# A nanobody against an anti-sigma factor antagonist

A phenylalanine sits amid a mostly helical patch on the anti-sigma factor antagonist from Chloroflexota, with aliphatic side chains, serines and positively charged residues around it. This patch is the target site for a nanobody (VHH) of 126 residues. Every structure and binding outcome described here comes from computation rather than measurement.

Target sequence: MEITITTTGVIDQIIITGSIDALTAPQLINTINAHIHDGHPNVIADFSKVEFMSSAGLRAILASVKEARANGGDFRLAAPQPNVEKVLKMSGFHNIVKVFTNVDDALASFESQNNG

Starting binder: QVQLVESGGGLVQAGDSLRLSCAASGRIFDIFLIAWFRQAPGKEREFVAAIDWSDGSTYYADSVRGRFTISKDNAKNTVNLRMNSLKSEDTAIYYCAAIEITEDSETGEVFIRNYWGQGTQVTVSS

Residues are numbered sequentially along each chain, without an antibody numbering scheme, which makes that target phenylalanine F93. Each mutant is compared with the parent sequence, meaning the best design so far, and its substitutions are carried forward only if predicted binding improves.

## CDR2 and CDR3 at the flanks of the site

What impact do S57N, Y59T and I99S have on binding strength? Predicted binding strength decreases sharply. In the parent sequence, Y59 rests against target L62 and I96, I99 meets target S91, and S57 grazes target K66. The mutant cannot be placed reliably on the target. Trading large side chains for small polar ones probably removes useful packing, though the loss cannot be assigned to any one substitution.

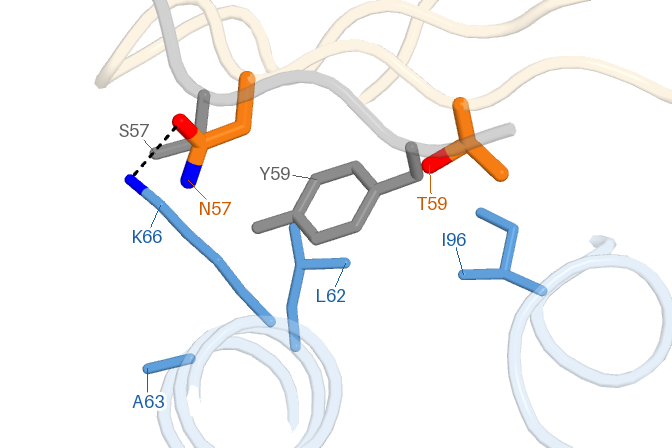
Binder Y59T and S57N are shown near target L62, K66 and I96, with old side chains gray, new ones orange and target residues blue. Each close-up shows one of several predicted models, with close polar atoms joined by dashes; the text counts only contacts that most of the models share.

Would Y59L with G108P be a step backward for this binder? Yes, predicted binding worsens greatly. Binder L59 still reaches target I96 but exchanges target L62 for V65. Binder P108 presses on target F52, which the glycine only brushed, and binder V110 shifts from target S54 to F52. Leucine may be a poor stand-in for the broad aromatic ring, or proline may bend CDR3 unfavorably.

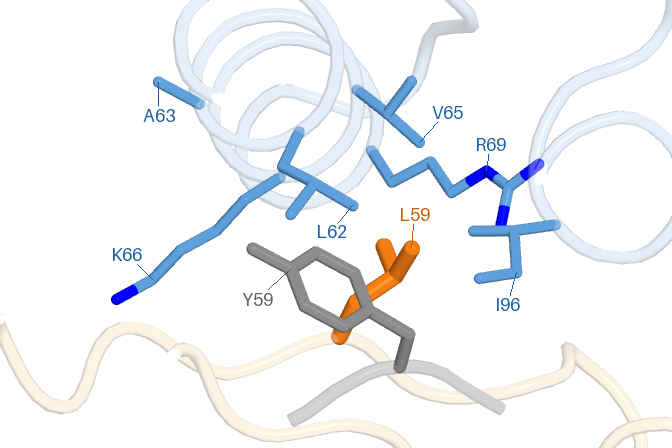
Binder Y59L is shown with target L62, V65, K66 and I96.

Do E103V, G108Q and F111Y add up to a gain of affinity? No, they greatly reduce predicted affinity. Binder E103 normally hydrogen-bonds to both the backbone and the side chain of target S55, which a valine side chain cannot do. Binder G108 is marginal to the interface and F111 has no lasting contact. The lost hydrogen bonds are a plausible cause, but the mutant yields no dependable complex in which to check.

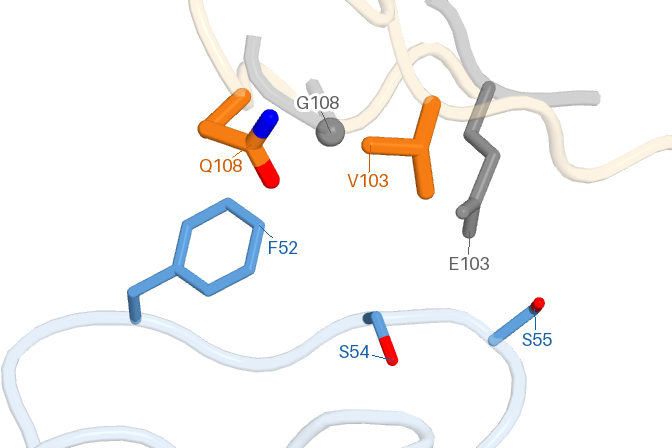
Binder E103V and G108Q appear beside target F52, S54 and S55.

Do D52G, S57R and Y59L strengthen binding to the target? No, modelled binding gets much weaker, and the binder's placement becomes uncertain. Glycine removes the salt bridge from binder D52 to target R59, while arginine puts a positive charge near target K66. Both could be unwelcome beside a basic helix, and the binder also loses the Y59 ring that covers target L62 and I96.

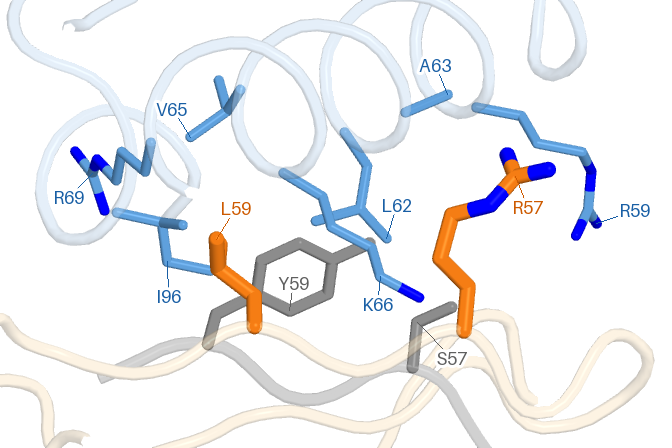
Binder Y59L and S57R are drawn with target R59, L62, K66, R69 and I96.

## The aliphatic side chains of CDR3

Is binding worse or better with I99P and I112S? It is predicted to be far worse. In the parent sequence, I112 nestles against target V87, M90 and S91, and I99 also meets target S91. Serine offers this largely nonpolar surface little to pack against, and proline may distort the base of the loop. Either could explain why no convincing bound arrangement emerges.

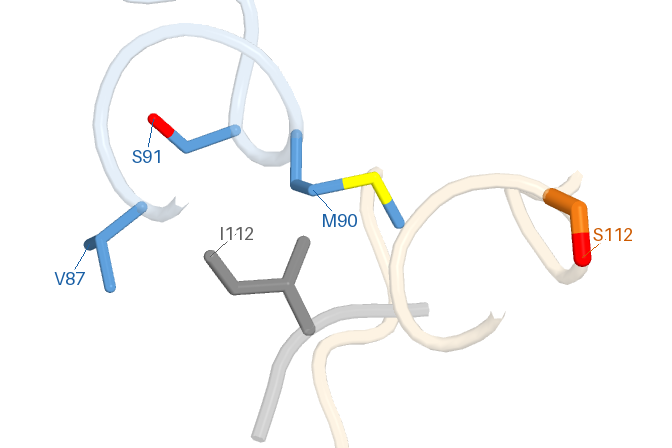
Binder I112S is overlaid on the parent's pose beside target V87, M90 and S91.

If S54G, E103S and I112T went into the binder, would the complex be more or less stable? It is computed to be much less stable, with no well-defined geometry. The substitutions remove the hydroxyl of binder S54 that bonds to target R59, shorten the side chain that bonds to target S55, and bring a polar group to target V87 and M90. Several anchors change at once, so their separate costs are unknown.

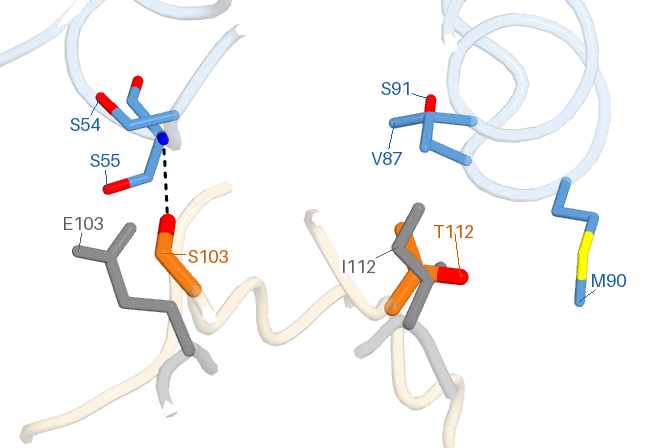
Binder I112T and E103S are shown with target S54, S55, V87, M90 and S91.

How do S54T and I101A affect binding strength? Predicted strength falls steeply. Binder T54 preserves the hydrogen bond to target R59, whereas A101 no longer keeps up the contacts that isoleucine makes with target L58 and F93. The likelier culprit is therefore alanine, which seems too short to cover this hydrophobic spot.

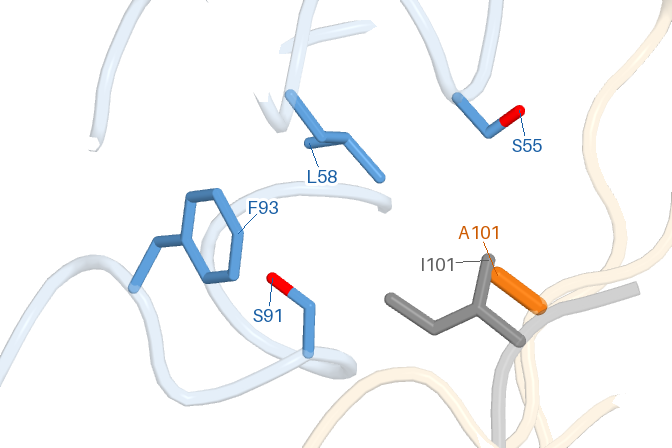
Binder I101A is drawn among target S55, L58, S91 and F93.

Would Y59L with I101L set the binder back? Yes, expected binding is far poorer, and the mutant has no trustworthy position on the target. Both new side chains are hydrophobic, but their shapes differ from those of binder Y59 on target L62 and I96, and binder I101 on target L58 and F93. Hydrophobicity alone is apparently not enough at one or both positions.

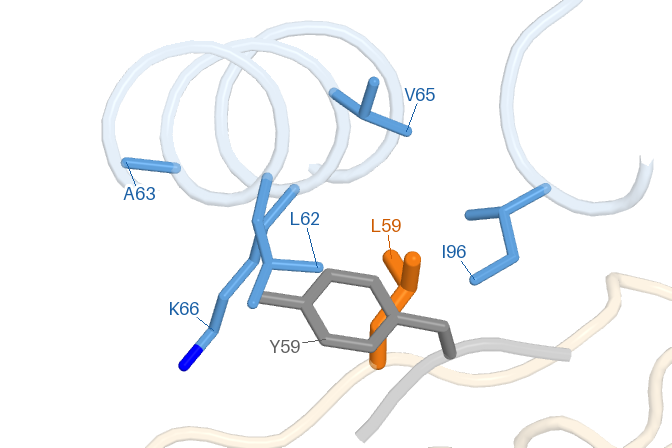
Binder Y59L appears next to target L62, A63, V65 and I96.

## Around target F93 and the basic helix

Are L33I and I99L a gain-of-affinity pair? No, they reduce predicted affinity. Binder residue 33 keeps target F93 but lets go of target L62. Binder L99 adds target F93 to its contact with S91, while binder I101 loses target L58. The extra packing on the phenylalanine seems not to repay what is lost on the neighboring leucines.

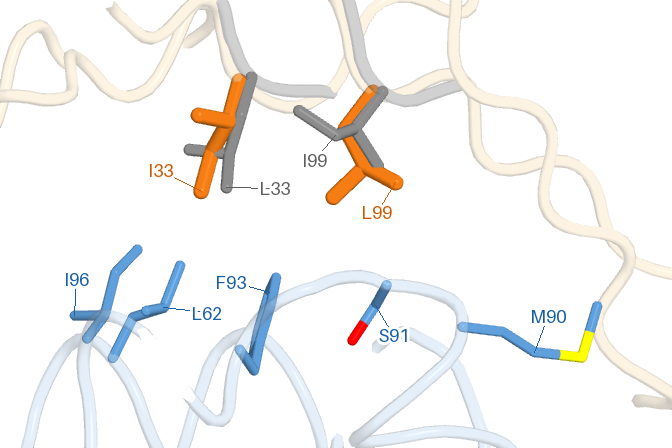
Binder L33I and I99L are shown with target L62, S91, F93 and I96.

Do F32W, L33T and E103G make the binder hold the target more tightly? No, computed binding gets much weaker. In the parent sequence, F32 lies against target R59 and F93, L33 against target L62 and F93, and E103 bonds to target S55. Tryptophan may crowd the site, threonine offers less nonpolar surface, and glycine has no side chain for hydrogen bonding. Without a reliable model of the mutant complex, these remain inferences.

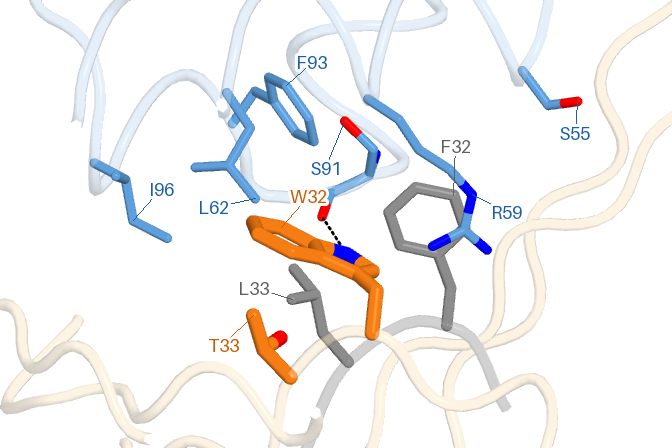
Binder F32W and L33T are drawn near target R59, L62 and F93.

Is binding to the target worse or better with D52E and S57G? Predicted binding is better. Binder D52 pairs with target R59, whereas the longer E52 forms a salt bridge with target K66 and also lies against target L62. Binder residue 57 only skims target K66 before and after. Glutamate's extra methylene plausibly lets it combine charge pairing with packing, although the glycine may contribute too. Both substitutions enter the parent sequence.

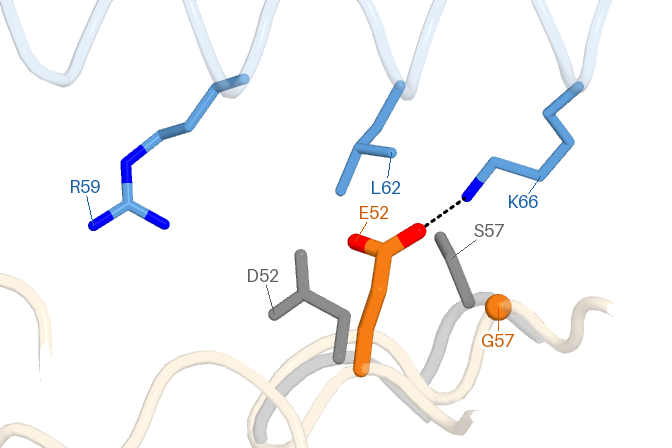
Binder D52E and S57G appear alongside target R59, L62 and K66.

With Y59S and V110R in the binder, would the complex be more or less stable? It is predicted to be far less stable, and no clear binding mode is found. Binder Y59 now spans target L62, V65 and I96, a surface that serine is too small to cover. Binder V110 sits against target S54, and an arginine there could add unwanted bulk and positive charge in the vicinity of target R59.

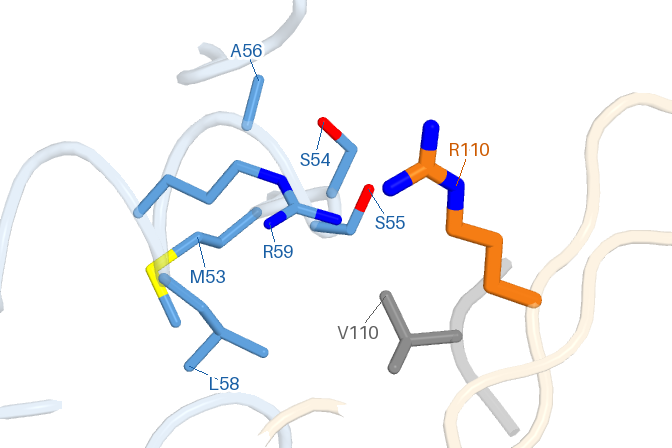
Binder V110R is overlaid on the parent's pose near target S54, S55, L58 and R59.

What do F32L and I101M do to binding strength? Predicted strength is essentially unaffected. Binder F32 contacts target R59, L62 and F93, of which L32 retains only F93. Meanwhile binder M101 extends beyond target L58 to S55 and R59. Binder V110 gains target S55, and binder I112 loses target V87. The gains and losses may roughly cancel, and the parent sequence stays as it is.

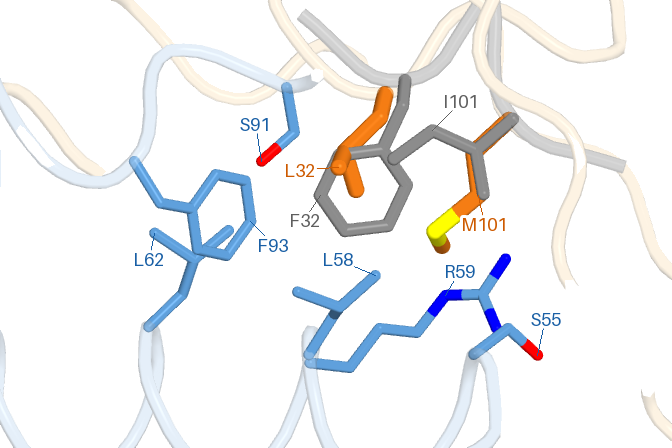
Binder F32L and I101M are shown with target S55, L58, R59, L62 and F93.

Would F32L, L33I and V110G be a step backward? Yes, modelled binding worsens greatly, leaving the binder without a credible placement. Binder F32 and L33 both touch target F93 in the parent sequence, and glycine removes the side chain that meets target S54. Since F32L is tolerated in the previous mutant, suspicion falls more on L33I, V110G or the combination.

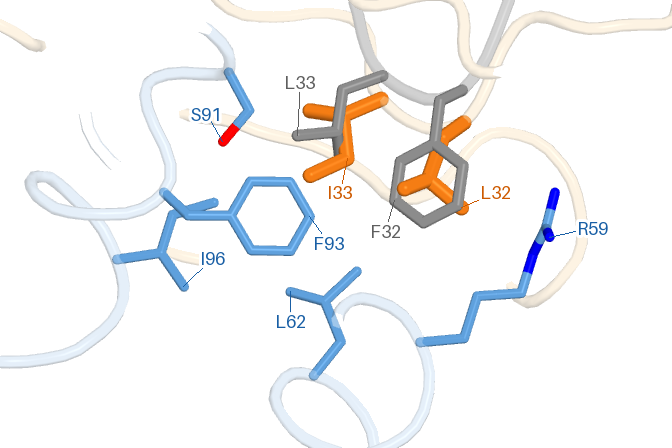
Binder F32L and L33I are drawn beside target R59, L62, F93 and I96.

Do F32L, I101V and I112V bring a gain of affinity? Yes, predicted affinity improves. The smaller side chains preserve most of the packing: binder L32 meets target R59, L62 and F93, V101 holds target L58, and V112 keeps target M90 and S91. Target V87 passes from binder residue 112 to V110. Binder R65 also no longer lies close to target R69, which may ease charge repulsion. The contacts do not show which substitution helps, and all three join the parent sequence.

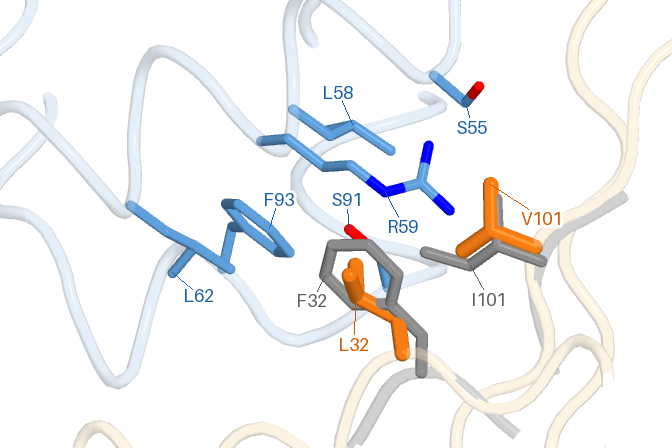
Binder F32L and I101V appear among target L58, R59, L62 and F93.

## Polar contacts at target K66 and M90

Do E52D, E109G and N114Q strengthen binding? No, predicted binding gets weaker. Binder D52 returns to target R59, giving up the salt bridge to target K66 and the packing on target L62. Binder Q114 keeps the hydrogen bond to the backbone of target M90, and binder residue 109 stays at the fringe of target F52. The visible change is at binder position 52, which supports a preference for glutamate without proving it.

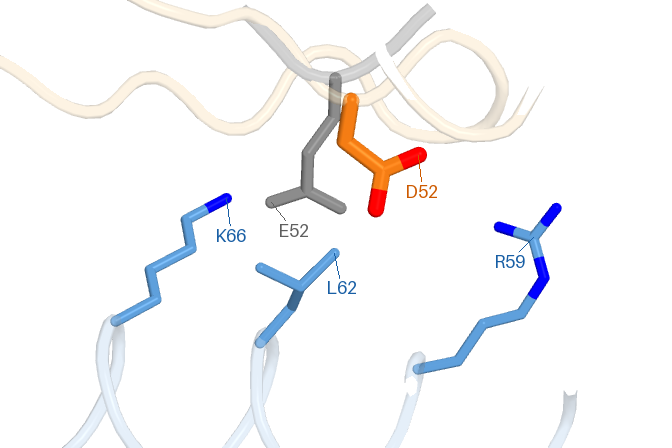
Binder E52D is shown with target R59, L62 and K66.

Is binding worse or better with A50L and N114Y? It is predicted to be worse. Binder L50 packs against target I96, which alanine scarcely reaches, but binder Y59 loses target L62 and V65. Binder Y114 still bonds to the backbone of target M90. The leucine may displace Y59, though a cost from the bulkier residue 114 cannot be excluded.

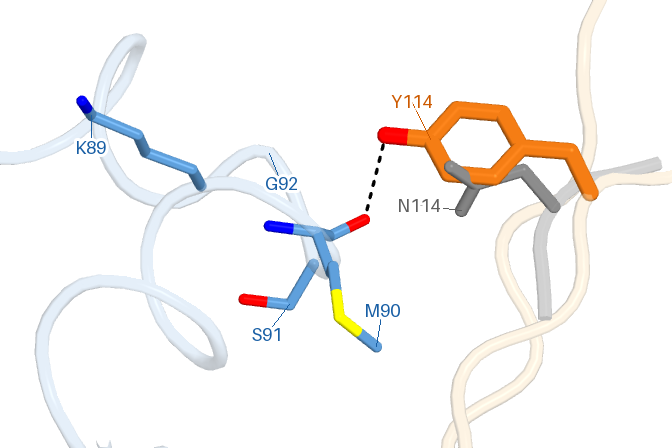
Binder N114Y is drawn next to target K89, M90, S91 and G92.

## The whole interface

The best design overall carries F32L, D52E, S57G, I101V and I112V. It is predicted to bind far better than the starting binder, and its interface is modelled with confidence.

Final binder: QVQLVESGGGLVQAGDSLRLSCAASGRIFDILLIAWFRQAPGKEREFVAAIEWSDGGTYYADSVRGRFTISKDNAKNTVNLRMNSLKSEDTAIYYCAAIEVTEDSETGEVFVRNYWGQGTQVTVSS

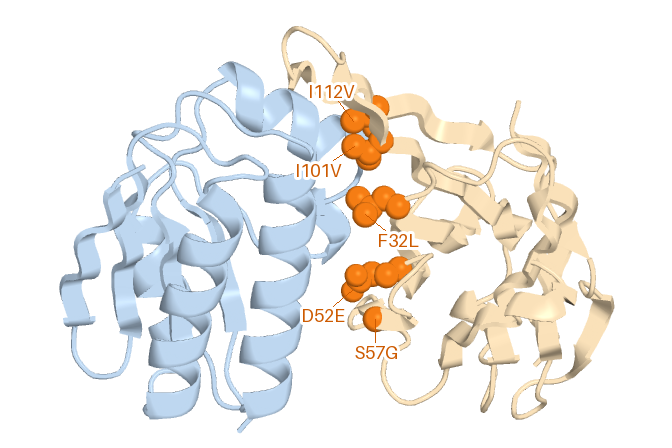
The final complex is shown with the target pale blue, the binder pale orange and the side chains that differ from the start as orange spheres.

The predictions favor a binder that covers target L58, L62, F93 and I96 with well-fitted hydrophobic side chains: leucines at binder positions 32 and 33, valine at 101 and tyrosine at 59. Binder I99, V110 and V112 extend this cover over target V87, M90 and S91, and framework F47 meets target N95. Modest trimming can be favorable as long as the packing survives.

Around that core, the predictions favor binder E52 paired with target K66, E103 hydrogen-bonded to target S55, and N114 bonded to the backbone of target M90. Every mutant that replaces binder L33, Y59, I99 or E103 fares worse. The predictions also argue against alanine at binder position 101, polar residues at 112, glycine or arginine at 110, and added bulk at 50 and 114 together. Because the substitutions all come in groups, these preferences for individual positions remain inferences.